# Reading a minibinder's interface with a PIN domain protein, swap by swap

The target is a PIN domain-containing protein from Halobacteria: MKILDTNLWVFGTLGTNDRAERLLAEIERGETISAINAYMVQEALNAFDRTPGLTMTERDELQTLFLTRLTRMTGLVEAPSSRDVTDSLLDERRANVRTQLLARVLTIQPKDVPILVLAFEHRDREPTLLTNDADFAAFSPADAELSEITLEHVE

The starting design is a 72-residue minibinder: SRRLQREFDALARQLHADEMEHNATIAAGGRGMSPGEQRRRLARIARSMVYLVAEQNRVERAMARERRAANQ

Folding the sequences together gives this model.
């Protein structure tokens, strides 16, 4: 099982990273299994809104393409409903006292906590968490007794 | 669930109390927990906190599914 950080979902959709594109294609075809939560979907939608050099129509088309593709992904064993995404408050999750405390205890950024928790929710599949963030990739899950999870840096 | 939130808060209080006890012992000239013991204790607390967040997420998803079913 492979859990992708949000940036890999974004880059794979934009076509700006070859490995991210291949990972999304593998998940779509069911060649690997993955999961995504409402936090990550909302974070990806916000990233498309902030992509420089795009019109509002192009951003809307990318968001629609991304959401539509999630419904086709045979390998996606967990995904949020449309209502779960609409009801998600990205800033509230990052400011959540539990998220902030866990980030300090784990020595990771608050934005990475929901992604690590998602990987732990699927711990019975011994997931590899893939990230393009070198700081997150330096986190050792074994140091927090999370050895079911492997982190891998994607360049 | 309110129970899972209380359990998480208890771990947060335990973590804070452990830090205060260690700092007080050091300030009094005593020996605190070894770095290895501190690291292992923190690791167990960290895993327990991650588990409780994961369980609360599972409960919240189940409640959301029940509410959607009730509205159909």

The site is mostly helical. It includes the target's hydrophobic L101, L102, V105, V117 and F120, charged residues such as D84, R98 and E121, and a loop bearing E145, L146 and E148. The binder meets it mainly with its second helix. Every structure and binding outcome here is computed, not measured.

## Q56M

Is Q56M an improvement or a regression? A predicted improvement, and it becomes the running best. On the second helix, glutamine hydrogen-bonds to target R98, whereas methionine packs against it. Arginine has a long hydrocarbon stem, which may suit a flexible, nonpolar neighbor. Binder Q5 also gains a hydrogen bond to target R98, and binder R61 a salt bridge to target E78.

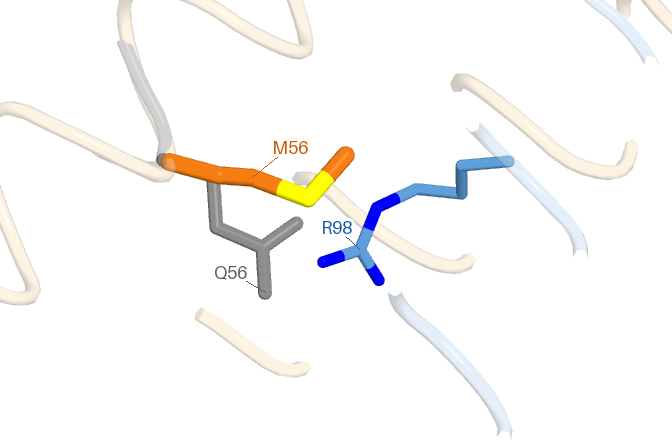
Q56M beside target R98, with the old side chain in gray, the new in orange and the target in blue. These views use one predicted model apiece and draw its polar contacts as dashes; some don't hold up in repeat predictions, and the text doesn't count them.

## E21R

Does E21R make the binder less sticky? No, it is predicted to be about as sticky, and the running best stands. Neither side chain at this first-helix position steadily touches the target, which probably explains why reversing the charge matters so little.

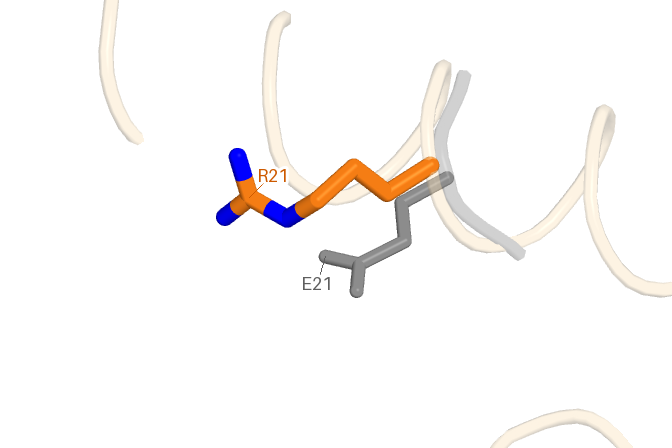
E21R, with no target residue near enough to draw.

## N57H

Does N57H undermine what the running best does well? No, it is predicted to keep pace, and is not adopted. Histidine preserves the second helix's hydrogen bond to target E121, so one donor apparently substitutes for another. Binder R68 loses a hydrogen bond to target S81 at no evident cost.

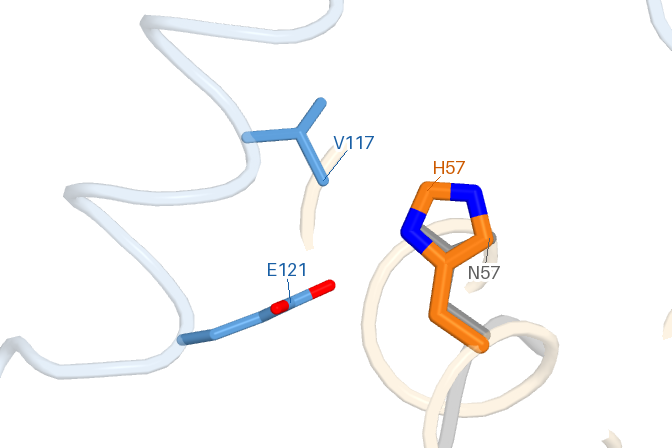
N57H with target V117 and E121.

## R68H

What should we expect from R68H? Probably unchanged binding, so arginine stays. Near the end of the second helix, it hydrogen-bonds to target S81 and forms a salt bridge with target D84. Histidine trades these for a hydrogen bond to target R83, suggesting that neither is essential.

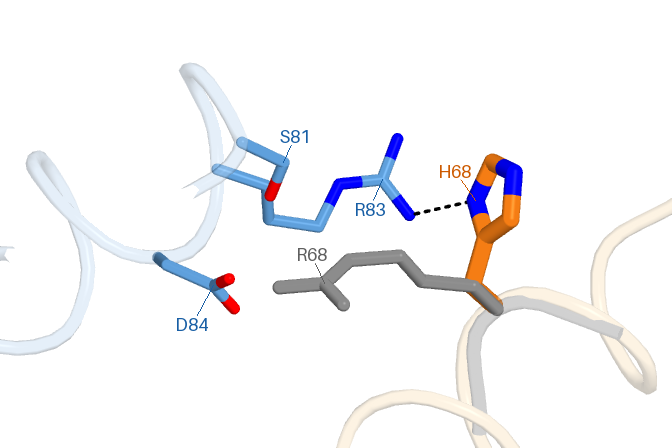
R68H with target S81, R83 and D84.

## A54P

Is A54P positive, negative or null for affinity? Strongly negative in the prediction, and it is discarded. In the middle of the second helix, alanine rests against target F120, while proline presses on target V117 and E121. Binder N57 and R61 both lose hold of target E121, and new polar contacts to target R98 and D84 do not compensate. Proline lacks the backbone NH that a helix needs, and its ring may also crowd this spot.

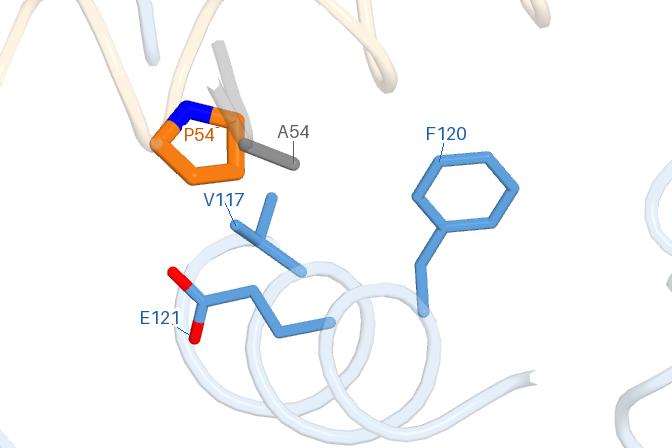
A54P with target V117, F120 and E121.

## Q5E

Is Q5E harmful or helpful to the complex? Roughly neutral as modelled, so it is left behind. Early in the first helix, a hydrogen bond to target R98 gives way to a salt bridge with target R94. Glutamate suits these positive neighbors, but the exchange appears to be an even one.

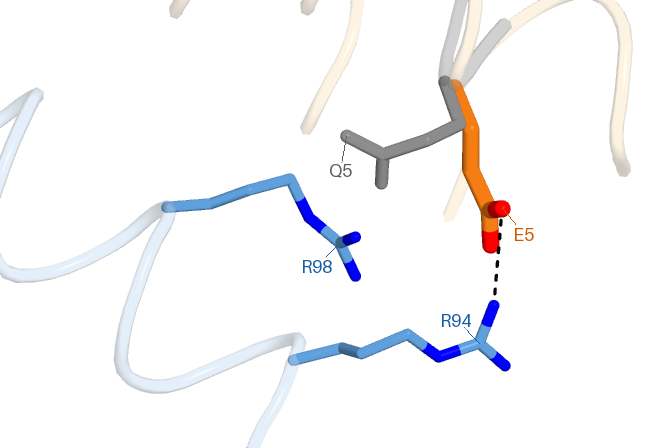
Q5E with target R94 and R98.

## M56Y

Does M56Y mark an advance or a setback? A predicted setback, so methionine stays. Methionine lies against target R98, but tyrosine only grazes it, and binder R68 loses its hydrogen bond to target S81. Taken with glutamine, this suggests that the position rewards a pliable nonpolar chain over a polar amide or a rigid ring.

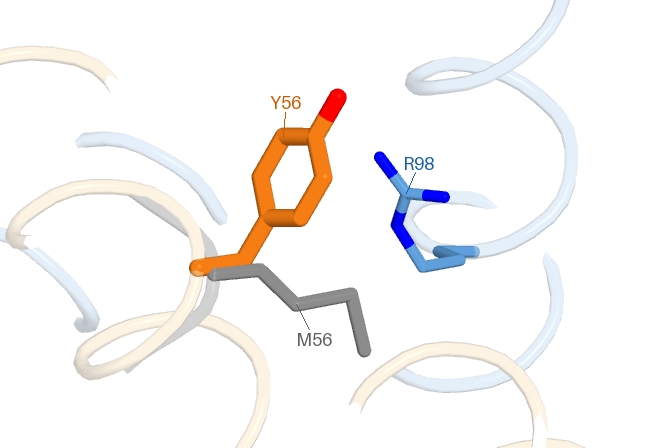
M56Y beside target R98.

## R68E

With R68E, does the binder's grip loosen? No, the predicted grip is about the same, and the swap is not kept. Glutamate retains the hydrogen bond to target S81 and packs against target R83, but replaces the salt bridge to target D84 with nearby like charges. Such tolerance suggests that this end of the helix contributes little.

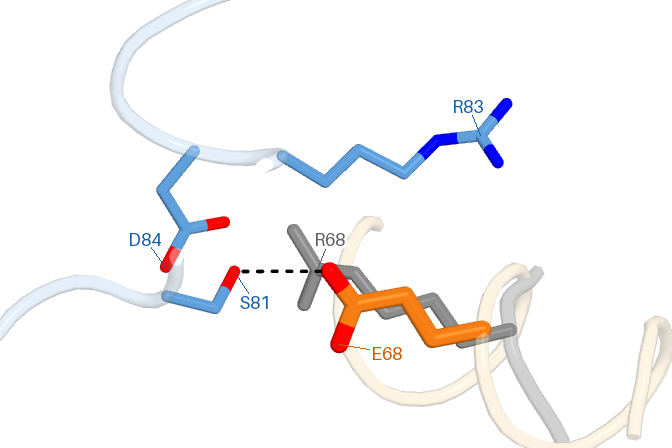
R68E with target S81, R83 and D84.

## L15F

Does L15F erode the running best's hold? No, it holds level in the prediction, and leucine stays. On the first helix, leucine only brushes target V105, whereas phenylalanine packs against it. Binder Q5, M49 and V50 also gain packing on target R98, V105 and L106, respectively. The contacts do not explain why this brings no benefit.

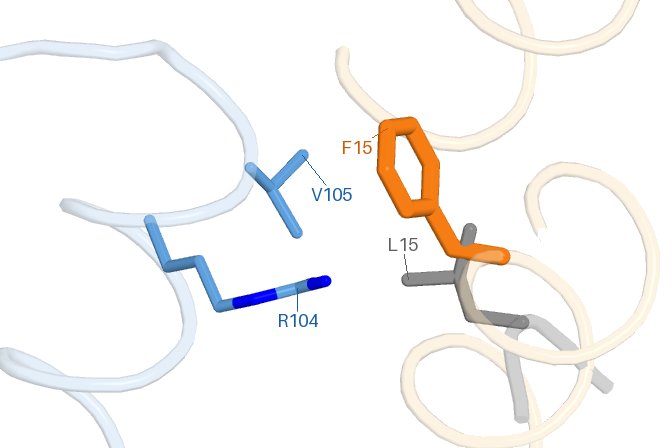
L15F with target R104 and V105.

## R44K

What is the likely result of R44K? Little predicted change in binding, so the running best stands. On the second helix, arginine leans on target loop residue E145, which lysine scarcely reaches. Despite its charge, arginine makes no salt bridge here, so there may be little to lose.

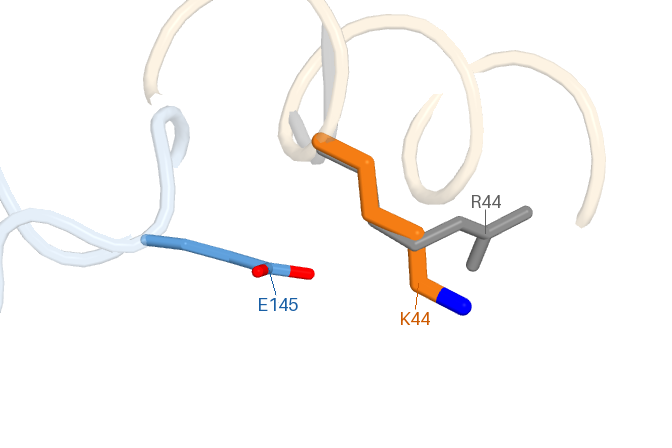
R44K beside target E145.

## A54I

How does A54I rate for affinity? Sharply negative, by prediction, and it is dropped. Alanine touches target F120, while isoleucine also contacts target V117 and E121. Binder V50 loses its packing on target L146, binder N57 its hydrogen bond to target E121, and binder R61 its bridge to target E78, though salt bridges form elsewhere. With proline also faring badly, the likely lesson is that this spot has room only for a small side chain.

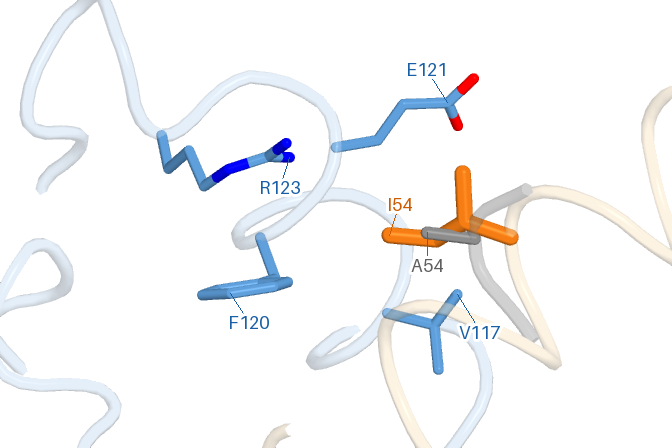
A54I with target V117, F120, E121 and R123.

## R61E

Does R61E help or hurt the complex? It is predicted to hurt, so arginine stays. From the second helix, arginine bridges to target E78 and E121, while glutamate finds no steady partner. Binder M49, V50 and E60 gain contacts, but not enough to compensate. This acidic patch appears to want a positive charge opposite it.

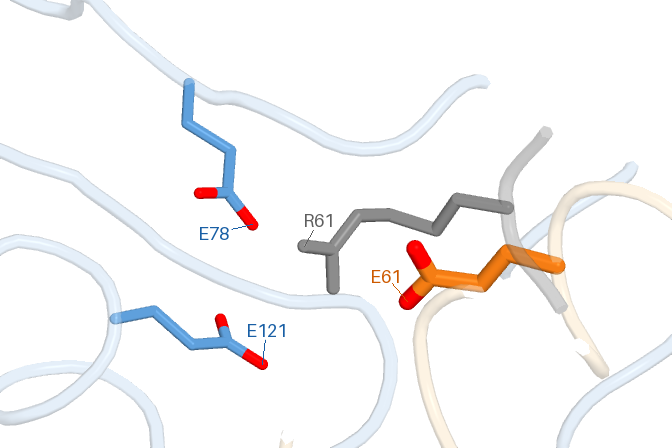
R61E with target E78 and E121.

## R68K

Is R68K a step forward or back? Neither: it is predicted to perform on par, and is not kept. Lysine preserves the charge but loses the contacts with target S81 and D84 and makes no steady replacements. Alongside histidine and glutamate, it indicates that a salt bridge here is dispensable.

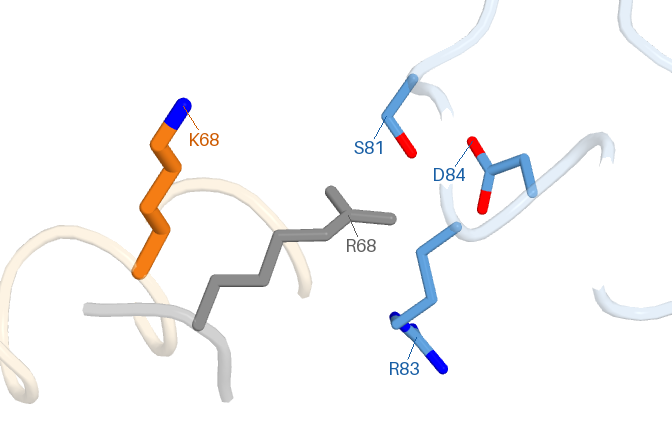
R68K with target S81, R83 and D84.

## H22F

Does H22F cost the binder any stickiness? No, it is predicted to be stickier, and becomes the running best. Histidine on the first helix has no steady target contact, but phenylalanine packs against target V105, a natural partner for a nonpolar ring.

The contacts along that helix shift too. Binder L15 now packs on target R98 and L101, and binder E19 on target L101. Meanwhile, binder Q5, F8 and A43 lose contacts with target R98, L101 and E145, respectively. Since phenylalanine at 15 also reaches target V105 without a gain, the benefit may lie in how the whole helix settles.

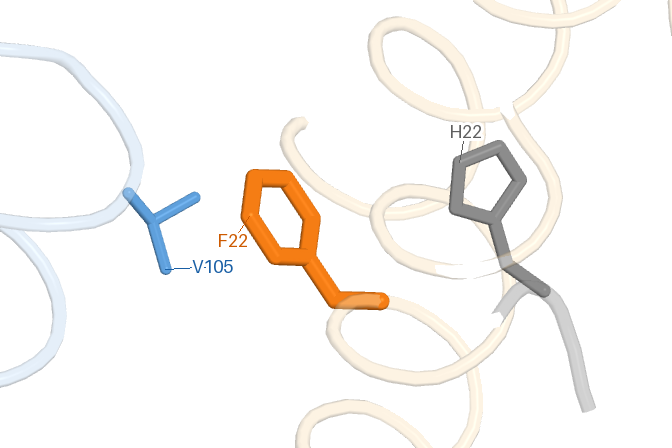
H22F beside target V105, with the old binder laid onto the new pose.

## R67Q

Does R67Q weaken what the running best achieves? No, it is expected to keep up, and is not adopted. Late in the second helix, arginine forms a salt bridge with target D91, whereas glutamine has no lasting contact. As at position 68, the bridge seems to add little, perhaps because water competes for the charges.

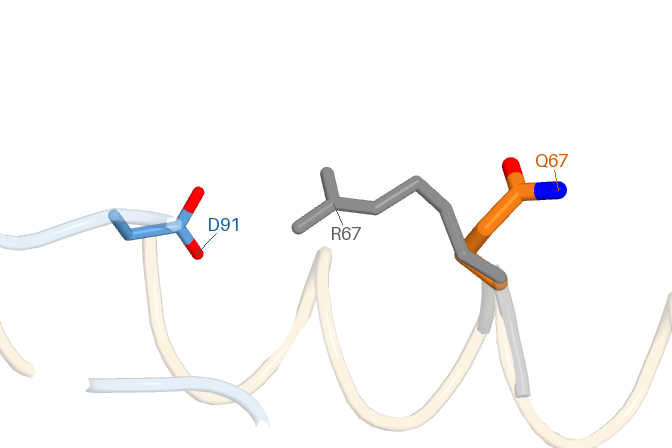
R67Q beside target D91.

## R44I

What does the prediction hold for R44I? Probably much the same binding, so arginine remains. In the current pose it only skims target E145, as does isoleucine. Binder R68 also no longer sits close to the like charge of target R83. With lysine tolerated as well, position 44 seems largely indifferent to charge.

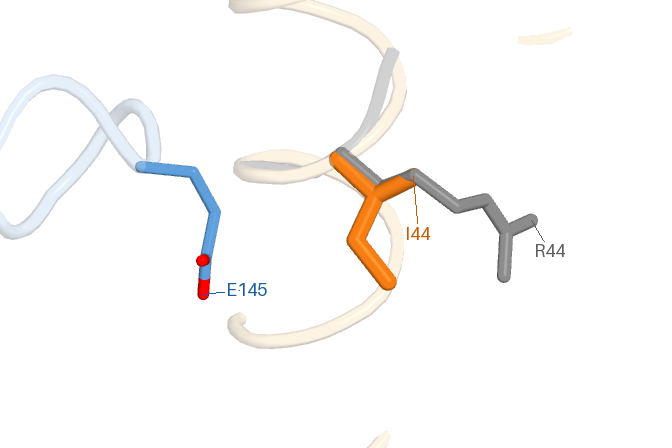
R44I beside target E145.

## A17R

Is A17R a plus, a minus or null for affinity? Most likely null, as computed, and it is set aside. Neither alanine nor arginine at this first-helix position makes steady contact with the target, so the added charge presumably meets only solvent.

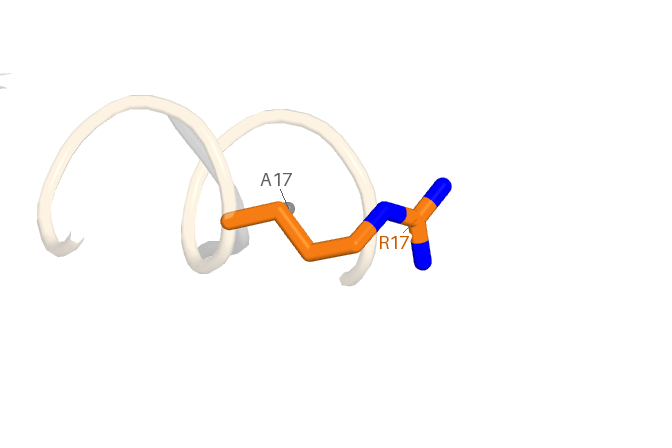
A17R, with no target residue close enough to show.

## V50D

Is V50D good or bad for the complex? Very bad in the prediction, and valine stays. From the second helix, valine nestles against target L102, L106 and F120. With aspartate, the binder cannot be placed reliably, so its contacts are unknown. A likely cause is the cost of stripping water from a charge to bury it among hydrophobic residues.

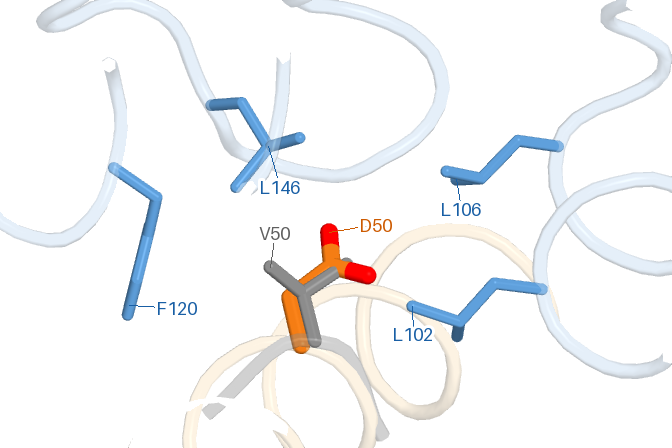
V50D laid onto the earlier design's pose, with target L102, L106, F120 and L146.

## The resulting design

The best design overall carries Q56M and H22F: SRRLQREFDALARQLHADEMEFNATIAAGGRGMSPGEQRRRLARIARSMVYLVAEMNRVERAMARERRAANQ

It is predicted to bind far better than the starting design, and its modelled interface is a confident one.

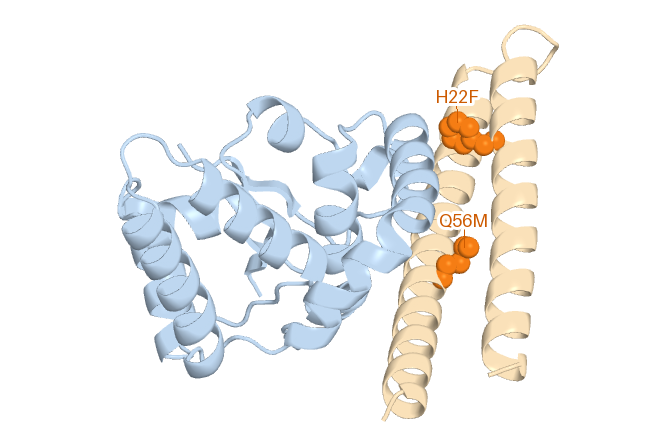
The final complex, with the target in pale blue, the binder in pale orange and the changed side chains as orange spheres.

## What this target wants from a binder

The predictions favor a nonpolar center, with binder V50 against target L102, L106 and F120, and a small alanine at 54. They also favor a flexible methionine at 56 along target R98, a phenylalanine at 22 on target V105, and a positive side chain at 61 facing target E121.

Binder M49, Y51 and V53 extend the modelled packing, and binder R47 engages the target's E145 to E148 loop, although no swap tests these residues. Binder positions 5, 15, 17, 21, 44, 57, 67 and 68 accept the substitutions tried with no clear predicted gain or loss.

The predictions argue against a buried charge at 50, proline or branched bulk at 54, tyrosine at 56 and an acid at 61. They favor well-fitted packing over simply adding contacts.